# A minibinder interface with a clostridial sporulation protein

The target is the Stage 0 sporulation protein A homolog from Clostridia.

Target sequence: MLRPGIKILVIEDDPNSARLLHDLLTRQGAIVVCENNGPAAMARIEKENFDLILLDLRLPGQNGFVVAEHLRRHPASANLPIIVISAFADRQNRLRAYEAGADIFLSKPIDVQELLLIIKNQVDRKFFKGSVNWAP

Starting binder sequence: PPISSVDYALWLMRRAMRNRDGGPPPGEEEEELDEVDRRMLRAFRERLRRNPALAEFFMERLQ

Backbone model:
């Protein structure tokens, strides 16, 4: 289970994939915001605080690698964990994702256990340090 | 079936550690890291420097 109140931005244009991720992560206790394009995602990041970003590289009319680069350049998202997800998992796309600033690349179909382990790792470090709120 | 993304990153890290320690044993040769894998490992190491929680995740799994 994820720490209650963890807020995740999902950038995914396919409504079935977005719904799957939303339902999966909400069931784990996260607050999930879904956007289907880079500009909407950036606008959301300027309005709200997020703990983690899930980014699908396949976005119509956009280069998903450029979205990742933009996230890394923007102060509000530069240090957020970015998990990239793609159906196109050849080595060149993996390389481009990591060079664009992804923390990890996950291939579709998503291995749910793998995804949850990584998300928990990325948010629980803060949870372990602050879970009792008596030792900084 | 494709190798999981975590398993691929672990495979790259293990190979990088073996090459540092003198290469694979005779008769158990593995493919050399090509240019794509070397660039990927470099980019991945940079992310690990900036993301210690991810570094811990992989170090716990490098057995």
């Amino acid at each position: 289970m994820l720490r209650p109140g963890i807020k995740i931005l999902v950038i995914e244009d396919d409504p079935n994939s977005a719904r799957l991720l939303h339902d999966l992560l909400t069931r784990q206790g996260a607050i999930v915001v879904c956007e289907n394009n880079g500009p909407a995602a950036m606008a959301r990041i300027e309005k709200e605080n997020f703990d983690l970003i899930l980014l699908d590289l396949r976005l119509p009319g956009q280069n998903g690698f450029v979205v990742a680069e933009h996230l890394r350049r923007h102060p509000a998202s530069a240090n957020l964990p970015i998990i990239v997800i793609s159906a196109f998992a050849d080595r060149q796309n993996r390389l481009r994702a990591y060079e664009a600033g992804a923390d990890i690349f996950l291939s579709k179909p998503i291995d749910v256990q793998e995804l949850l382990l990584i998300i928990k790792n990325q948010v629980d470090r803060k949870f372990f340090k602050g879970s009792v709120n008596w030792a900084p | 079936p494709p190798i999981s993304s975590v398993d691929y990153a672990l495979w790259l890290m293990r190979r990088a550690m073996r090459n540092r320690d003198g290469g694979p044993p005779p008769g158990e040769e593995e493919e050399e890291l090509d240019e794509v894998d070397r660039r990927m490992l470099r980019a991945f190491r940079e992310r690990l420097r900036r993301n210690p929680a991810l570094a811990e995740f992989f170090m716990e799994r490098l057995q």

Every structure and binding outcome here was predicted by computation, and none was measured.

## Binder helix 2 and the entrance to helix 3

The first design, M40E+A53M in the binder, likely disfavored complex formation by a wide margin. Binder M40 had rested against target R91, R94, L95 and Y98, while the backbone of binder A53 hydrogen-bonded to target N121. The variant could not be placed reliably. Burying a charge beside leucine and tyrosine may have been costly, though neither mutation was tried alone.

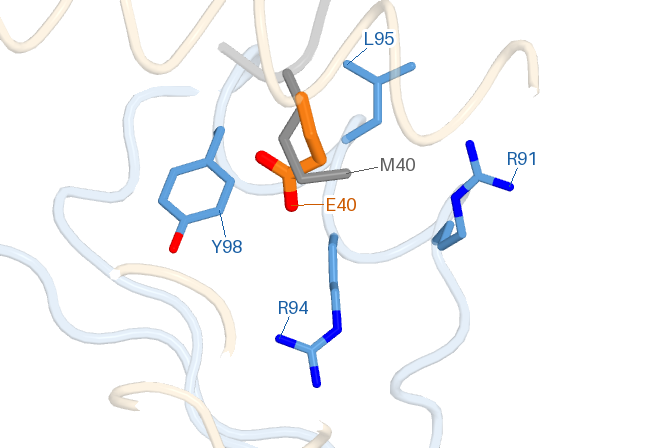
M40E overlaid on the earlier pose, with the old side chain gray, the new one orange, and target R91, R94, L95 and Y98 blue. The close-ups each come from a single predicted structure, whose polar contacts are dashed; the text follows the consensus of the predictions, so the two can differ.

Compared with the parent sequence, F44L+A53N ranked higher for predicted binding and became the new parent. Leucine kept phenylalanine's contact with target Y98. Binder N53 hydrogen-bonded to the backbone of target N121, Q122 and D124. An amide suits exposed backbone at the end of a helix, which could explain the gain, although the leucine may also have contributed.

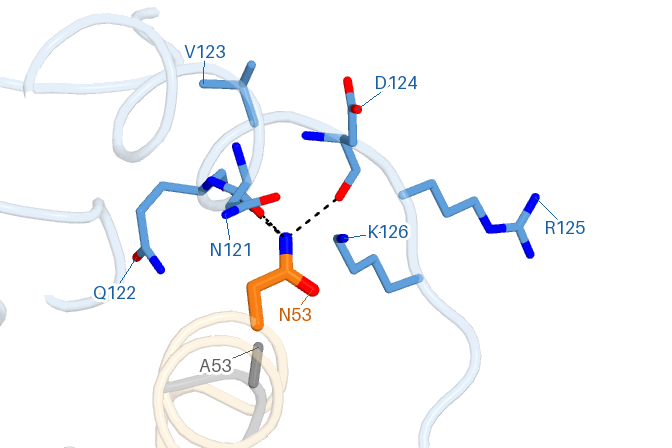
A53N beside target residues N121 through K126.

With R39G+A43D, predicted binding fell sharply. Binder R39 had lain against target L95 and formed a salt bridge with target E99, while binder A43 nestled against target Y98 and E99. No dependable pose emerged, but removing a positive charge and adding a negative one near that glutamate plausibly turned attraction into repulsion.

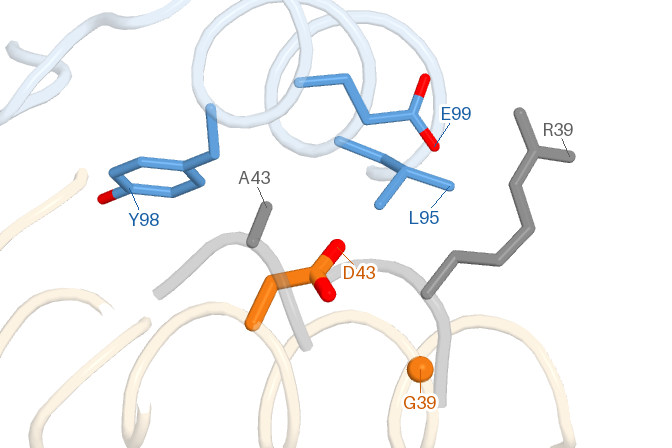
R39G+A43D with target L95, Y98 and E99.

Our model suggested that N51M+E56M greatly hindered recognition of the target, leaving the binder's position uncertain. Binder N51, in the loop before helix 3, had hydrogen-bonded to target D103 and Q122, and binder E56 had leaned on target K126. Methionine can replace neither the amide's hydrogen bonding nor the acid's charge, so either loss could have mattered.

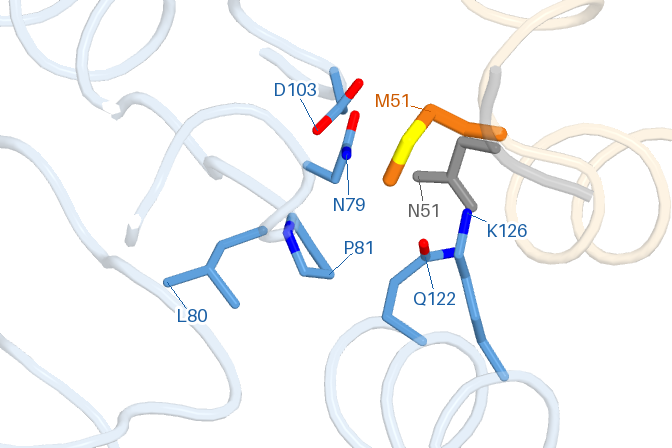
N51M near target D103, Q122 and K126.

## The binder's N-terminal end and helices 2 and 3

S4K+R47A likely favored complex formation, and both mutations were carried forward. Binder S4 had only grazed target R94, whereas the lysine hydrogen-bonded through its backbone to target E114. Nearby, binder I3 gained packing against target E114 and L117. Binder R47 had paired with target D103 but also sat near the positive target R72, and alanine gave up both interactions. Relief of repulsion, a better-seated N-terminus or both may have helped.

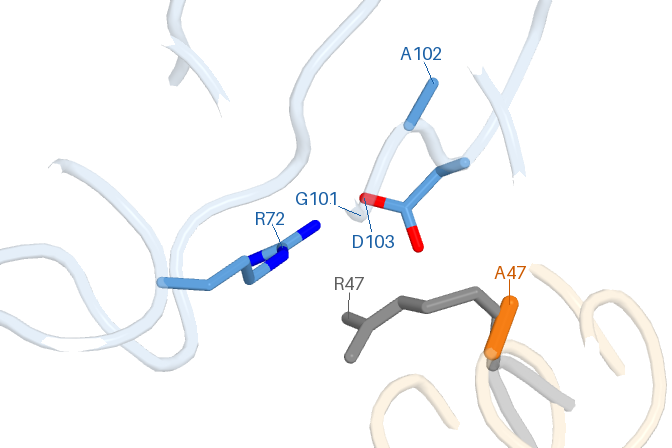
R47A with target R72, G101, A102 and D103.

Benchmarked against the parent sequence, R45G+F57M ranked about equally for predicted binding and was not kept. Binder position 45 only brushed target W134 before and after. At binder position 57, methionine retained the contact with target N121 but lost the one with target I118. A flexible hydrophobic chain seemed a passable substitute for the ring.

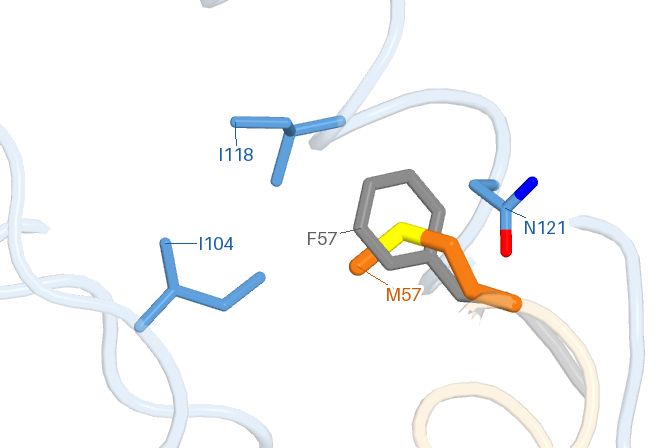
F57M beside target I104, I118 and N121.

Making A43R+E60Y sent predicted binding far down, with no trustworthy placement of the binder. Binder E60 had lacked a steady partner, while binder A43 sat against target Y98 and E99. Arginine might seem a good match for that glutamate, but this result and the earlier aspartate design both suggested limited room at the alanine.

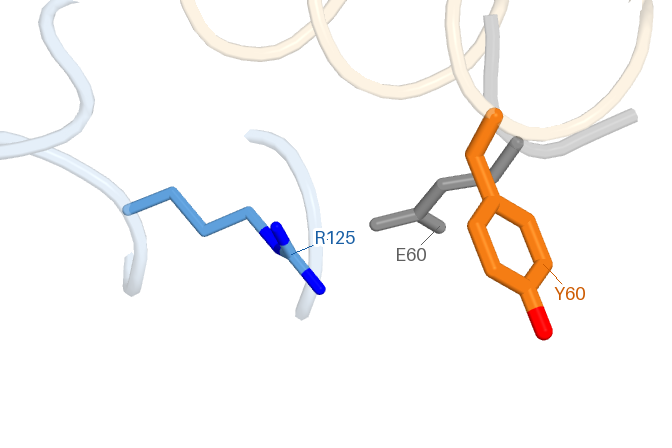
E60Y overlaid on the earlier pose, near target R125.

Our model suggested that S5V+L48F hindered recognition of the target. Binder S5 had hydrogen-bonded to target E114. Valine instead lay against target F105 and L106, with its backbone bonded to target R94. Binder position 48 touched target W134 as either residue. The new packing may not have repaid the loss of a polar side chain, though the bulkier phenylalanine could also have been responsible.

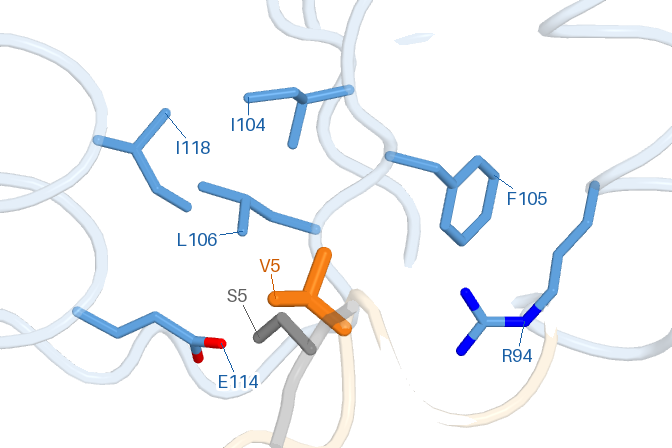
S5V among target R94, F105, L106 and E114.

## The target's tail and its L95 to I104 stretch

R20E+A55R likely left complex formation about unchanged, so the parent sequence stayed. Glutamate lost the contact that binder R20 had made with target P136, and binder position 55 had no lasting contact either way. That touch on the target's tail appeared dispensable.

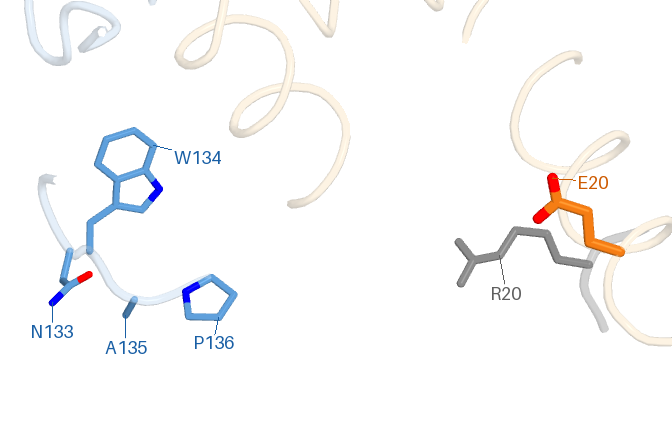
R20E near target residues N133 through P136.

Set against the parent sequence, R20V+R39E ranked far lower for predicted binding and gave no convincing complex. Binder R20's contact with target P136 had just seemed expendable, so suspicion fell on binder R39. Reversing its charge would put an acid beside target E99, its former salt-bridge partner.

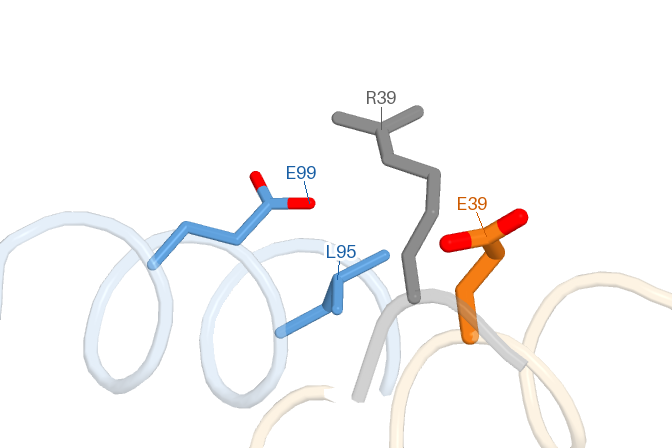
R39E with target L95 and E99.

With L44Y+L54A, predicted binding dropped steeply, and the pose was unresolved. Binder L44 had pressed against target Y98, and binder L54 against target D103 and I104. Tyrosine may have crowded the first site or buried its hydroxyl, while alanine may have left a gap at the second.

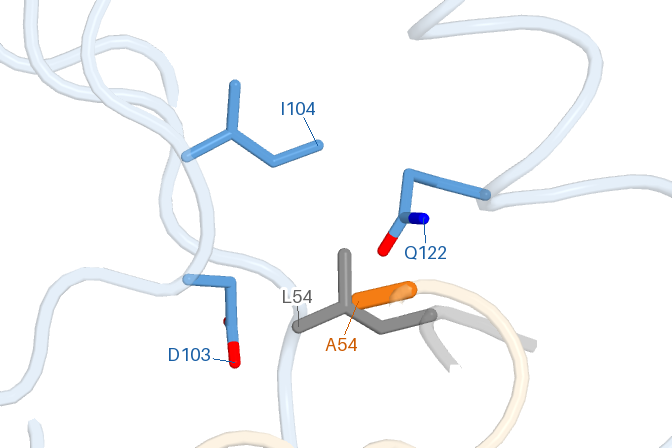
L54A beside target D103, I104 and Q122.

Our model suggested that R39E+Q63N severely hindered recognition of the target, again without a reliable pose. Binder Q63 had made no steady contact, unlike binder R39 with target L95 and E99. Two poor results sharing R39E strengthened the inference that this patch disfavored a negative charge.

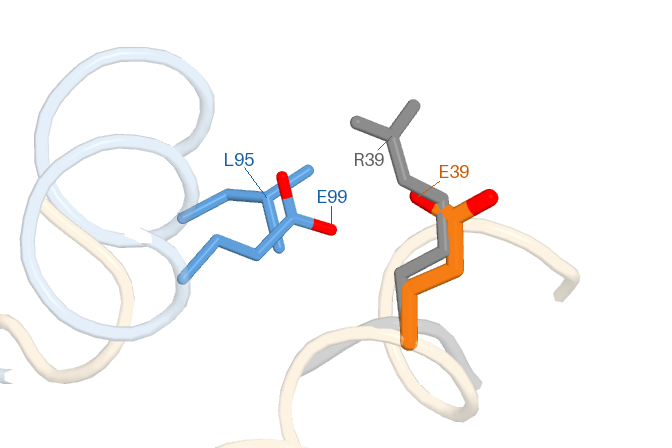
R39E overlaid on the earlier pose, with target L95 and E99.

## Around target R91 and R94

S5D+L48V likely favored complex formation and became the parent sequence. At the start of binder helix 1, aspartate traded serine's hydrogen bonds with target E114 for a salt bridge with target R94 and hydrogen bonds with target S107. These plausibly outweighed repulsion from nearby target E114. Valine lost leucine's contact with target W134, and its share in the result was unknown.

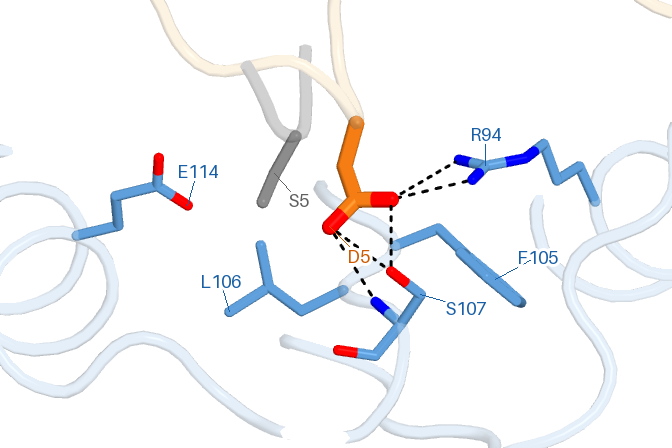
S5D among target R94, F105, L106, S107 and E114.

Benchmarked against the new parent, V6I+V36E ranked about equally for predicted binding and was not kept. Binder position 6 had no steady partner either way. Binder E36 kept valine's packing against target R91 and L95 and added a salt bridge with that arginine, perhaps offset by the cost of shedding water.

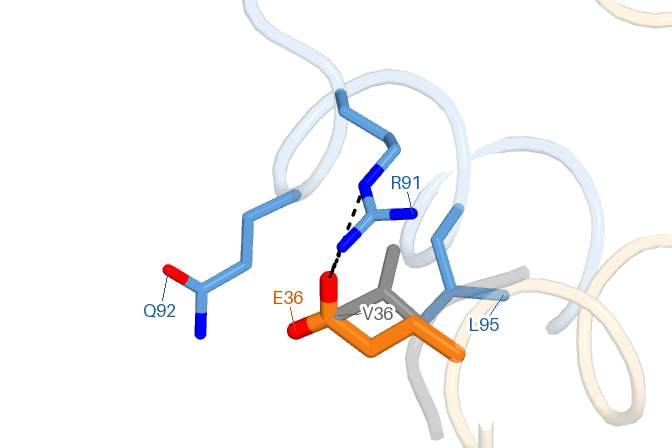
V36E with target R91, Q92 and L95.

Making D37Y+F57W lowered predicted binding drastically and left no credible pose. Binder D37 had formed a salt bridge with target R91, which tyrosine cannot replace. Binder F57 had fitted against target I104, I118 and N121, where tryptophan may have been too large.

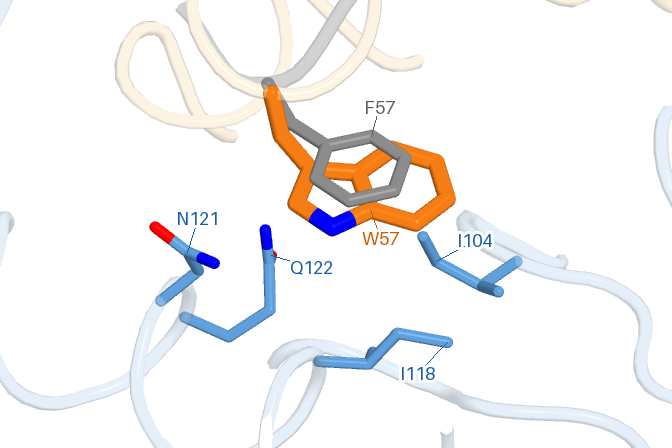
F57W beside target I104, I118, N121 and Q122.

Our model suggested that V36E+M40I strongly hindered recognition of the target. Binder E36 paired with target R91 but lost valine's packing, and binder I40 touched target L95 and Y98 but no longer R94. Since V36E had been tolerated earlier, the shorter, branched isoleucine was the likelier cause.

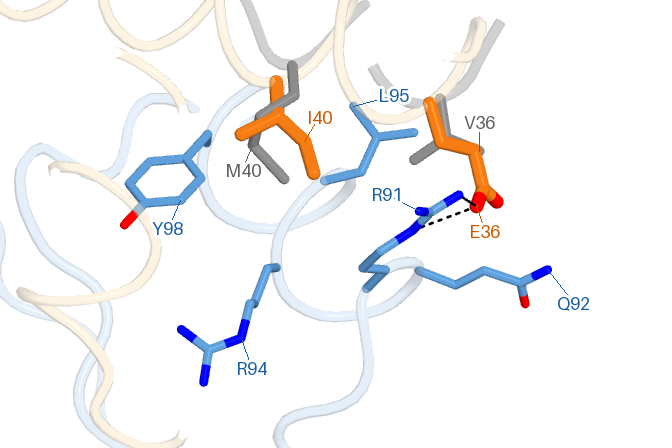
V36E+M40I with target R91, R94, L95 and Y98.

## The whole interface

The best design carried S4K+S5D+F44L+R47A+L48V+A53N. It ranked far above the start for predicted binding, with a confidently modelled interface.

Final binder sequence: PPIKDVDYALWLMRRAMRNRDGGPPPGEEEEELDEVDRRMLRALREAVRRNPNLAEFFMERLQ

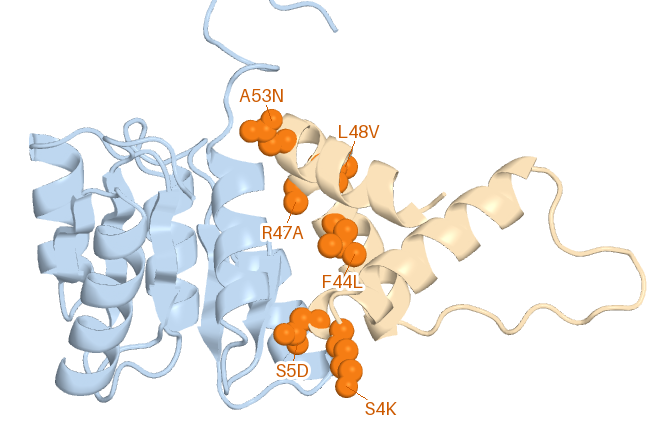
The final complex, with the target pale blue, the binder pale orange and the mutated side chains as orange spheres.

Although mutations always came in pairs, the predictions favored a recognizable binder. It covered target L95 and Y98 with a long methionine at 40, a small alanine at 43 and leucine at 44, and met target I104 with hydrophobic residues at 54 and 57. Acids at binder positions 5 and 37 faced target R94 and R91, arginine at 39 faced target E99, and asparagines at 51 and 53 supplied hydrogen bonds around target Q122. The predictions disfavored binders with acids at 39, 40 or 43, branching at 40, bulk at 43, tryptophan at 57, or nonpolar replacements at 5 and 51.